# Shaping a nanobody against a YdcH family protein

The target is a YdcH family protein from Thiotrichales, possibly a single domain of it: MFGESHDLAIEFPEYKERIHDLKMHDRHFAKLYDEHSEVDAQLHRIEQGIEVHADEFVETLKLRRLHLKDEMYGLIKQAAA

The starting binder is a 120-residue nanobody: QVQLVESGGGLVQPGGSLRLSCAASGFLSRISILSWVRQAPGEGFEWVSSIFRDGVSVDGDSAKGRFTTSRDDAKNTLYLQMSNLQPEDTGVYYCATGAPLSRDDPFSSWGQGTQVTVSS

Computed backbone of the complex, before any changes:
């Protein structure tokens, strides 16, 4: 179940409330969150075979998802400090 | 459904440059991924580049170092600046939502295309 979605709150359940607060109150974090969700949704459709894309596009999309997640994780940790 | 209209194609000599435009009906800022896709005569579709809503662009191997993709959400326009064009860049260039490789893709909208011809 968790491996089928890359939702940030599912990957970091211990930070669920903090993620919610950042999304509601930090415009930069909200922008990153929305972009991550959109990239993840497209990758899900590609993995299901619903859309056909170039392999190099899919690989860069996976890298983008990772980079967005890493940036958001840094912001989550920063807020805890 | 968003409507997309490409323009700016034409005949150019090898080494030349062109700037393609893609005008969108409606708010381009609502579209998370926009792409340029091309088709040479008798060939399938080739992904050229994509750009995300935050302005980050990703280039296919054929575009790296030569083409620049940008979007101007205030003008509802996607751009492809092409430089150092070669005969193998000849084809019809389409803008599309998402990054489709088939016009049968139910999740994408396509423009009608603009012809780019590179020959001496």
């Amino acid at each position: 179940m968790f491996g089928e979605s890359h939702d940030l709150a599912i990957e970091f359940p211990e930070y669920k409330e903090r993620i919610h607060d950042l999304k509601m109150h930090d415009r930069h974090f909200a922008k990153l969150y929305d972009e991550h969700s959109e990239v993840d949704a497209q990758l899900h459709r590609i993995e299901q075979g619903i859309e056909v894309h170039a392999d190099e596009f899919v690989e860069t999309l996976k890298l983008r998802r990772l980079h967005l997640k890493d940036e958001m994780y840094g912001l989550i940790k920063q807020a805890a400090a | 459904q968003v409507q997309l209209v490409e323009s700016g194609g034409g005949l150019v000599q090898p080494g030349g440059s062109l700037r393609l435009s893609c005008a969108a009906s409606g708010f381009l800022s609502r579209i998370s991924i926009l792409s340029w896709v091309r088709q040479a005569p008798g060939e399938g579709f080739e992904w050229v580049s994509s750009i995300f809503r935050d302005g980050v662009s990703v280039d296919g191997d054929s575009a790296k170092g030569r083409f620049t993709t940008s979007r101007d959400d205030a003008k509802n326009t996607l751009y492809l600046q092409m430089s150092n064009l070669q005969p193998e860049d000849t084809g019809v260039y389409y803008c599309a939502t998402g990054a489709p490789l088939s016009r049968d893709d139910p999740f994408s909208s396509w423009g009608q295309g603009t012809q780019v011809t590179v020959s001496s």

All structures and binding effects here are computed, not measured. Residues are numbered sequentially along each chain, without an antibody numbering scheme.

The nanobody sits across a largely helical surface. CDR1 meets target E38 and Q42, while CDR2 packs against target F57, T60, L61 and R64 and forms salt bridges to E38 and R64. CDR3 reaches target R45 and the stretch from I50 to A54.

All changes are in the binder. Each variant is compared with the parent sequence, the best design so far, which stays in place unless the variant beats it.

## Variant 1

V56P replaces a CDR2 valine grazing target R64. A99L enlarges a CDR3 alanine that packs against target F57 and hydrogen-bonds through the backbone to H53. Is the pair tolerated without loss of affinity?

Prediction: No, much affinity is lost. No reliable pose emerges. Leucine may crowd F57, or proline may distort CDR2.

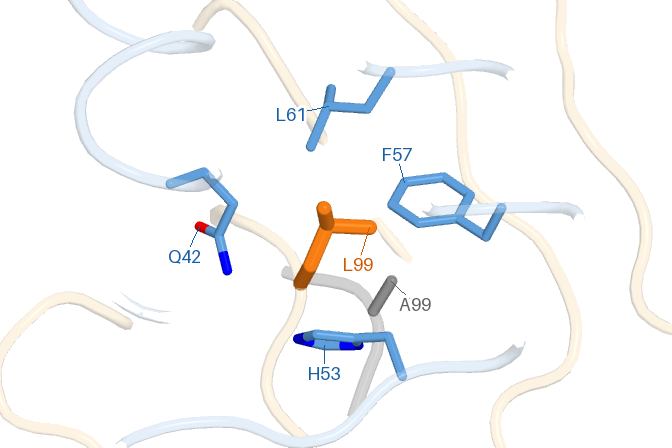
A99L near target Q42, H53, F57 and L61, with the old side chain gray, the new one orange and target residues blue. Each close-up shows one of several predicted models, with close polar atoms joined by dashes; the discussion ignores those that don't recur across predictions.

## Variant 2

S50Y and D54N alter CDR2, where S50 touches target F57 and D54 pairs with target R64 but lies near acidic E35. Is this variant expected to keep, gain or lose binding?

Prediction: Likely to lose binding. Its placement is uncertain. Tyrosine may be too bulky, and neutral asparagine cannot form the salt bridge.

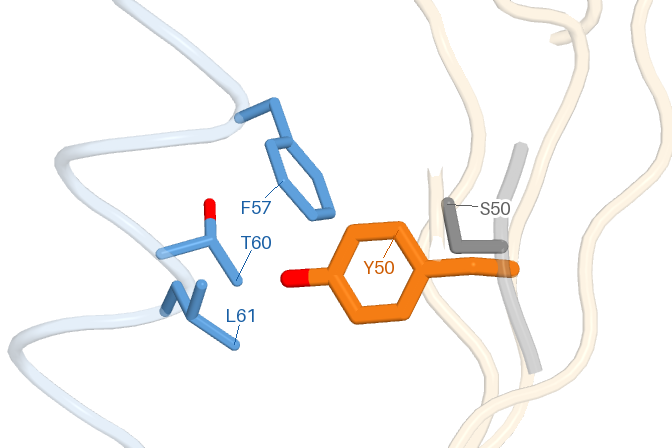
S50Y beside target F57, T60 and L61.

## Variant 3

S32N changes a CDR1 serine resting on target E38, and S50T adds a methyl group beside target F57. Should these changes be avoided?

Prediction: No, they boost binding, giving a new parent sequence. Binder N32 hydrogen-bonds to target D34 and E38 and packs against E35 and E38, while binder T50 keeps the F57 contact. An amide plausibly suits these carboxylates, though threonine may also contribute.

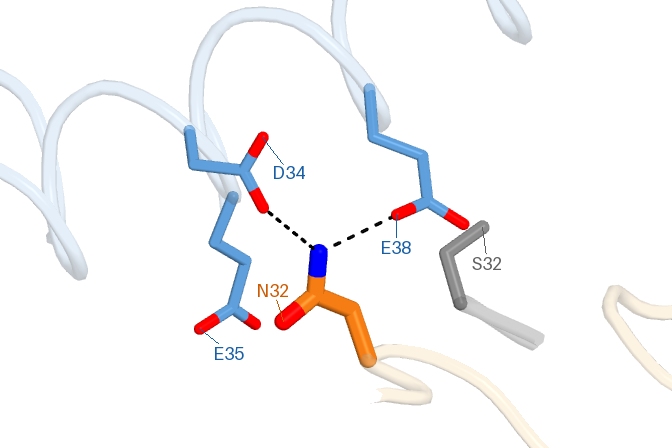
S32N among target D34, E35 and E38.

## Variant 4

N32S removes the amide bonded to target D34 and E38, and L101G removes a CDR3 side chain lying against target H53. How would they change engagement with the target?

Prediction: They weaken it. Serine still bonds to E38 but misses D34, and glycine hardly reaches H53. Either loss could matter.

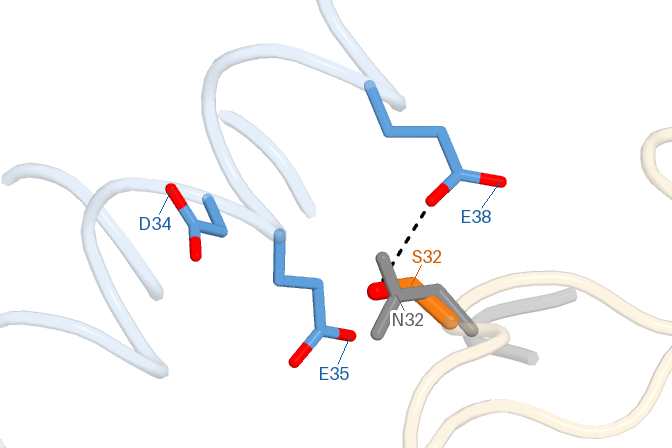
N32S with target D34, E35 and E38.

## Variant 5

V56E, A99R, D105Y and F107D come together. The old residues, respectively, brush target R64, contact H53 and F57, sit near the like-charged E51, and pack against R45. Would the set help or hurt?

Prediction: Hurt, badly. No dependable pose is found. Arginine may not fit the alanine's space, but any of the four could be responsible.

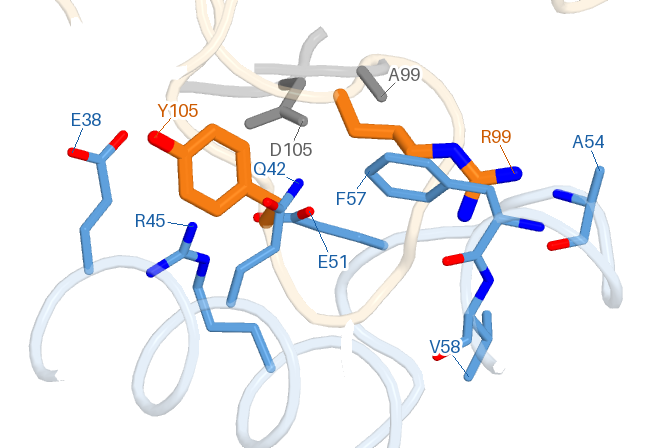
A99R and D105Y laid onto the parent's pose, near target Q42, R45, E51 and F57.

## Variant 6

I33V, T50V and F107N alter residues packing against target E38, F57 and R45, respectively. R53G removes an arginine skimming target K31 and D34. Up, down or flat for binding?

Prediction: Sharply down. The complex cannot be placed confidently. Trimming several side chains at once may leave too little contact.

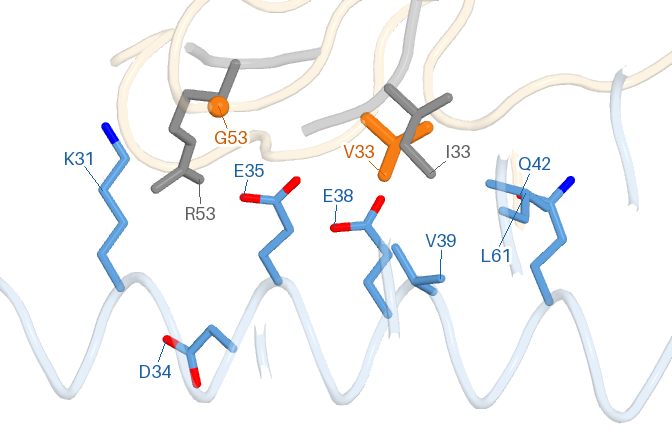
R53G and I33V near target K31, D34, E38 and Q42.

## Variant 7

I33P replaces the isoleucine against target E38, and V56N the valine at the edge of target R64. Does affinity survive these changes intact?

Prediction: No, affinity falls. Proline only grazes target Q42 and F57, and asparagine still just brushes R64. Binder N32 trades its bond to target D34 for one to E35, and binder R53 gains a salt bridge to E38. Proline may shift CDR1 unfavorably despite these gains.

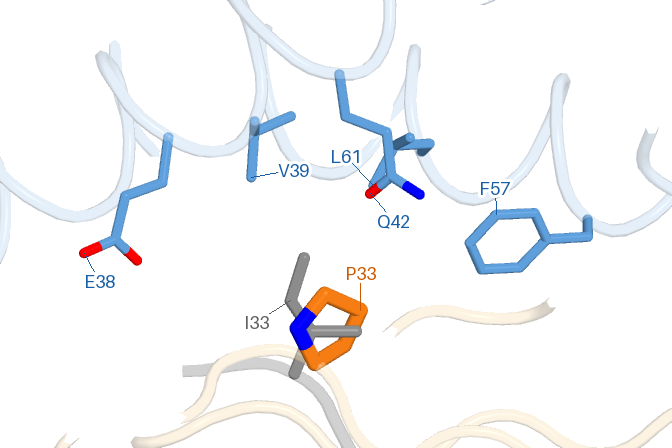
I33P near target E38, Q42 and F57.

## Variant 8

N32H and D54G replace the partners of target D34/E38 and R64. V58D changes a valine against target T60, and D105R reverses the charge near target E51. Should we expect binding to be kept, gained or lost?

Prediction: Lost, by a wide margin. No trustworthy pose results. Disrupting contacts in both CDR1 and CDR2 may swamp any benefit from the charge reversal.

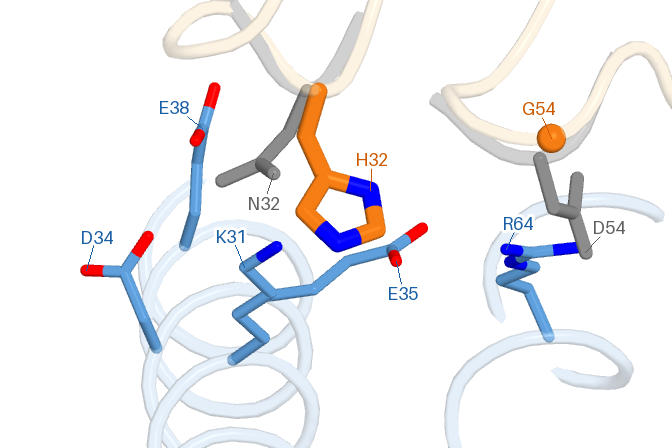
N32H and D54G laid onto the parent's pose, with target D34, E38 and R64.

## Variant 9

D59S neutralizes a CDR2 aspartate just touching target E56, and F107R replaces the ring against target R45. Is this a pair to avoid?

Prediction: No, binding rises greatly, and both changes enter the parent sequence. Arginine packs against R45 despite their like charges, and serine remains marginal to E56. Binder V58 gains packing against target E56 and F57, although binder A99 loses its bond to H53. A less negative binder probably suits this acidic surface.

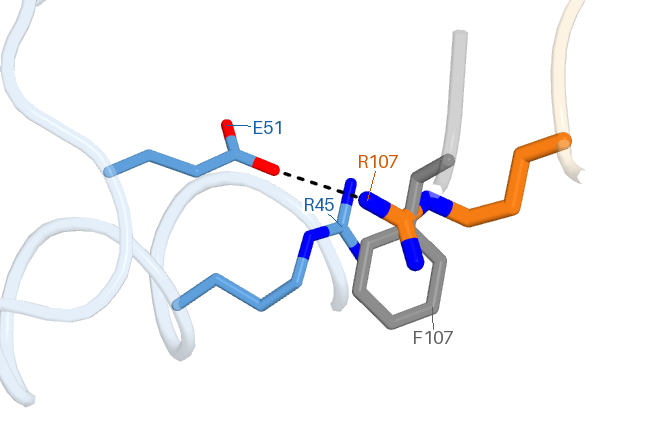
F107R beside target R45 and E51.

## Variant 10

F52Y adds a hydroxyl to the ring covering target T60, L61 and R64. L101S shrinks the leucine against target E51 and H53. What happens to engagement?

Prediction: It weakens. Serine keeps both contacts, but tyrosine packs only against R64, and binder V58 loses target E56 and F57. The hydroxyl may displace the ring from its nonpolar seat.

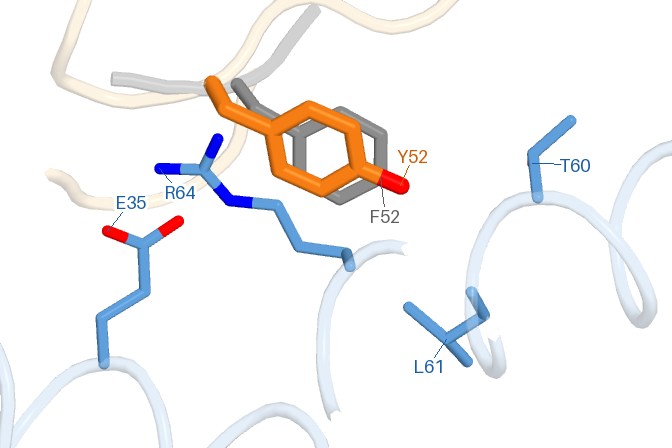
F52Y near target T60, L61 and R64.

## Variant 11

R53Q and R107M remove positive charges near target K31 and R45. S59R adds one beside target E56, and L101T alters the contact with target E51 and H53. Help or hurt?

Prediction: Hurt, severely. The pose is unresolved. Both original arginines may be useful on an acidic surface despite their positive neighbors.

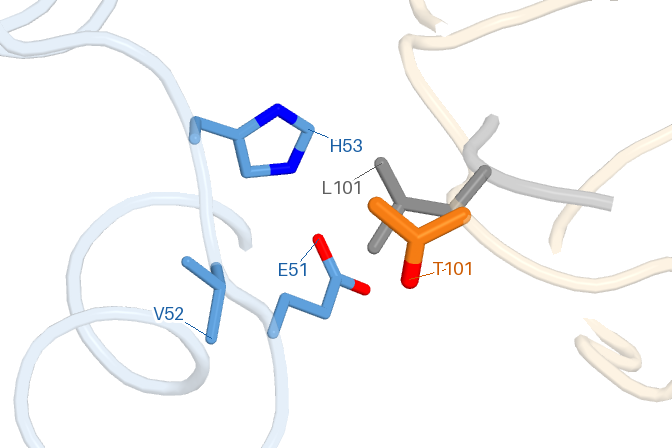
L101T beside target E51, V52 and H53.

## Variant 12

N32S and T50S shorten the residues meeting target D34/E38 and F57. S59D and R107D place acids beside target E56 and R45. Does binding go up, go down or stay flat?

Prediction: Far down. No convincing pose appears. Although aspartate could pair with R45, added negative charge may be repelled by target E51 and E56.

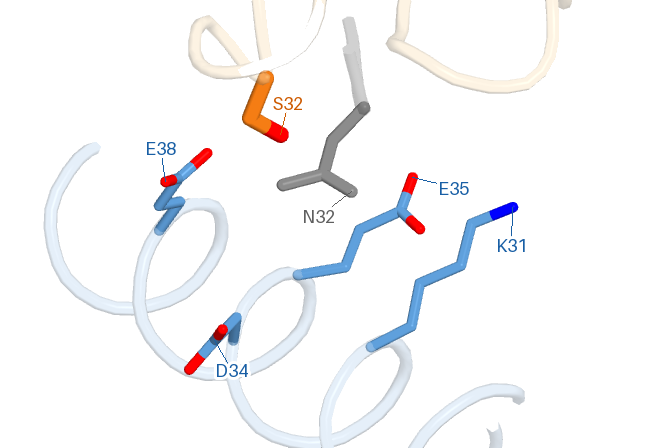
N32S near target K31, D34, E35 and E38.

## Variant 13

N32S, F52L, V58A and R107S shrink residues contacting, respectively, target D34/E35/E38, T60/L61/R64, E56/F57/T60 and R45. Are they tolerated without loss of affinity?

Prediction: No, the loss is large. The binder has no well-defined position, plausibly because all three CDRs give up contact together.

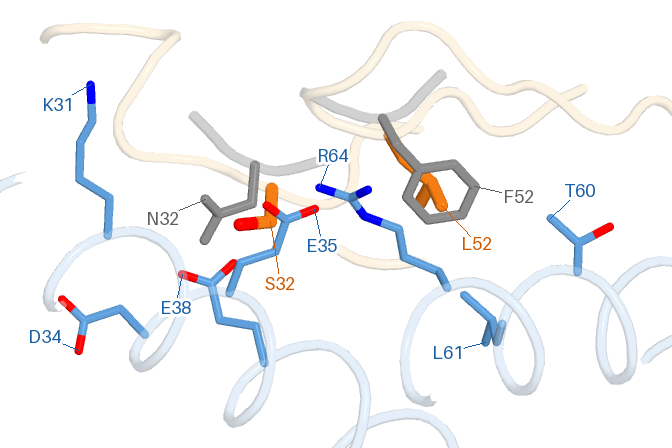
N32S and F52L with target D34, E38, T60, L61 and R64.

## Variant 14

V56T changes the valine brushing target R64, and L101V shortens the leucine against target E51 and H53. S57T and S108A alter residues without stable target contacts. Is binding expected to hold, grow or fade?

Prediction: Likely to grow, and all four changes join the parent sequence. Valine keeps both contacts, binder T56 grazes target T60, and the other two still make no lasting contact. The contacts do not explain the gain.

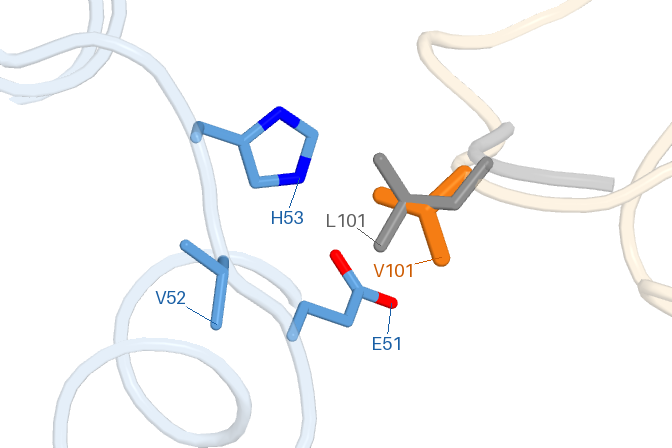
L101V against target E51, V52 and H53.

## Variant 15

D54E lengthens the acid paired with target R64, and S59N enlarges the serine bordering target E56. Should they be avoided?

Prediction: Yes, binding drops. Asparagine still only brushes E56. Glutamate keeps its salt bridge but approaches target E35, and binder R53 loses its bridge to E35. The longer acid may upset this network of charges.

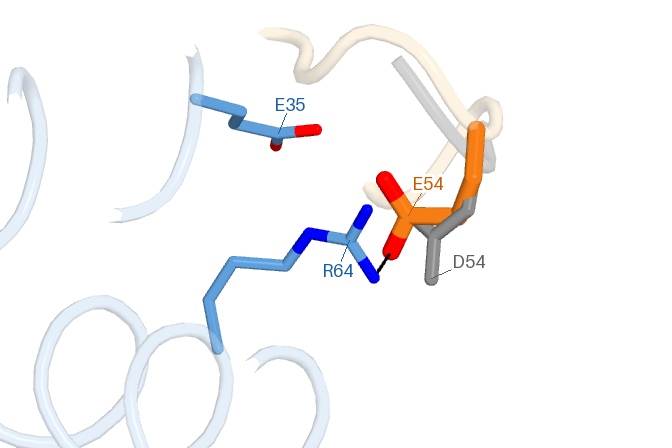
D54E with target E35 and R64.

## Variant 16

T56V and S59D restore starting residues at positions lightly touching target T60 and E56. How does engagement respond?

Prediction: It weakens. Valine grazes target R64, aspartate borders E56, and binder D54 loses its packing against R64. Repulsion from E56 would fit variants 9 and 12, though S59D is never tested alone.

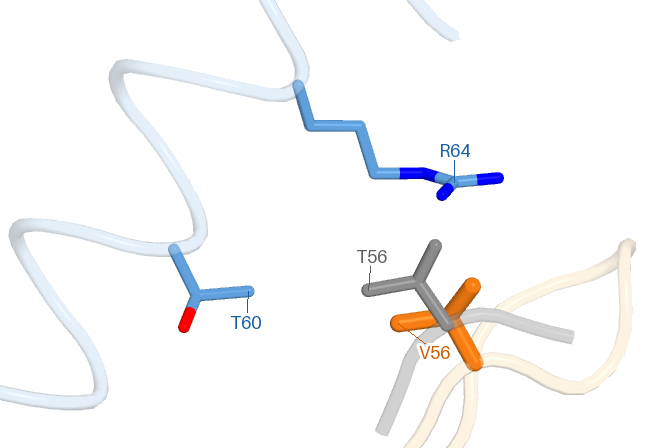
T56V near target T60 and R64.

## Variant 17

N32S replaces the amide bonded to target D34 and E38, and V101L lengthens the valine against target E51 and H53. Would they help or hurt?

Prediction: Hurt, greatly. Leucine keeps both contacts, whereas serine retains only its packing against target E35. The lost hydrogen bonds are the likeliest cause, though leucine may share the blame.

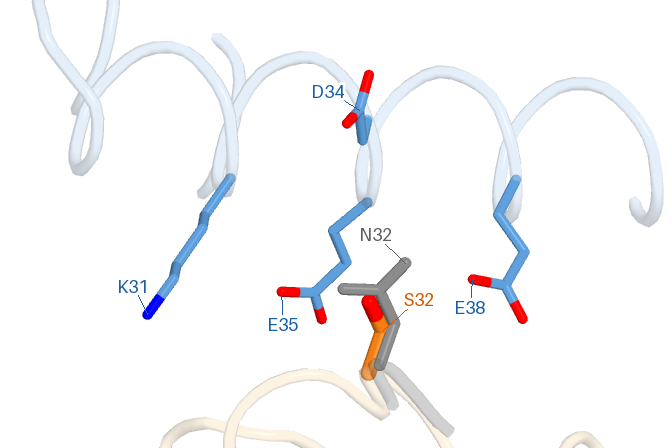
N32S beside target D34, E35 and E38.

## What this target wants

The best design is variant 14, with a confident modelled interface and far better predicted binding than the start: QVQLVESGGGLVQPGGSLRLSCAASGFLSRINILSWVRQAPGEGFEWVSTIFRDGTTVSGDSAKGRFTTSRDDAKNTLYLQMSNLQPEDTGVYYCATGAPVSRDDPRASWGQGTQVTVSS

It carries S32N, S50T, V56T, S57T, D59S, L101V, F107R and S108A.

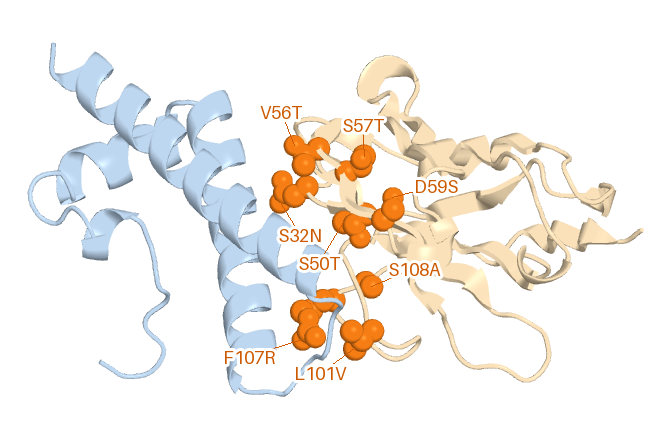
The final complex, with the target pale blue, the binder pale orange and side chains that differ from the start as orange spheres.

Because changes always come in groups, individual preferences are inferences. The predictions favor a hydrogen-bonding amide at binder position 32 for target D34 and E38, supported by isoleucine at 33. Around target F57, T60 and L61, they favor close packing from binder W47, F52 and V58, with small side chains at 50 and 99. A compact valine at 101 suits target E51 and H53.

For charge, they favor the short binder D54 against target R64, a small neutral residue at 59, and arginines at 53 and 107, which in the final model form salt bridges to target E35 and E51. They argue against bulk beside target F57, proline at binder 33 or 56, extra acids near target E51 and E56, and shrinking several contact residues at once.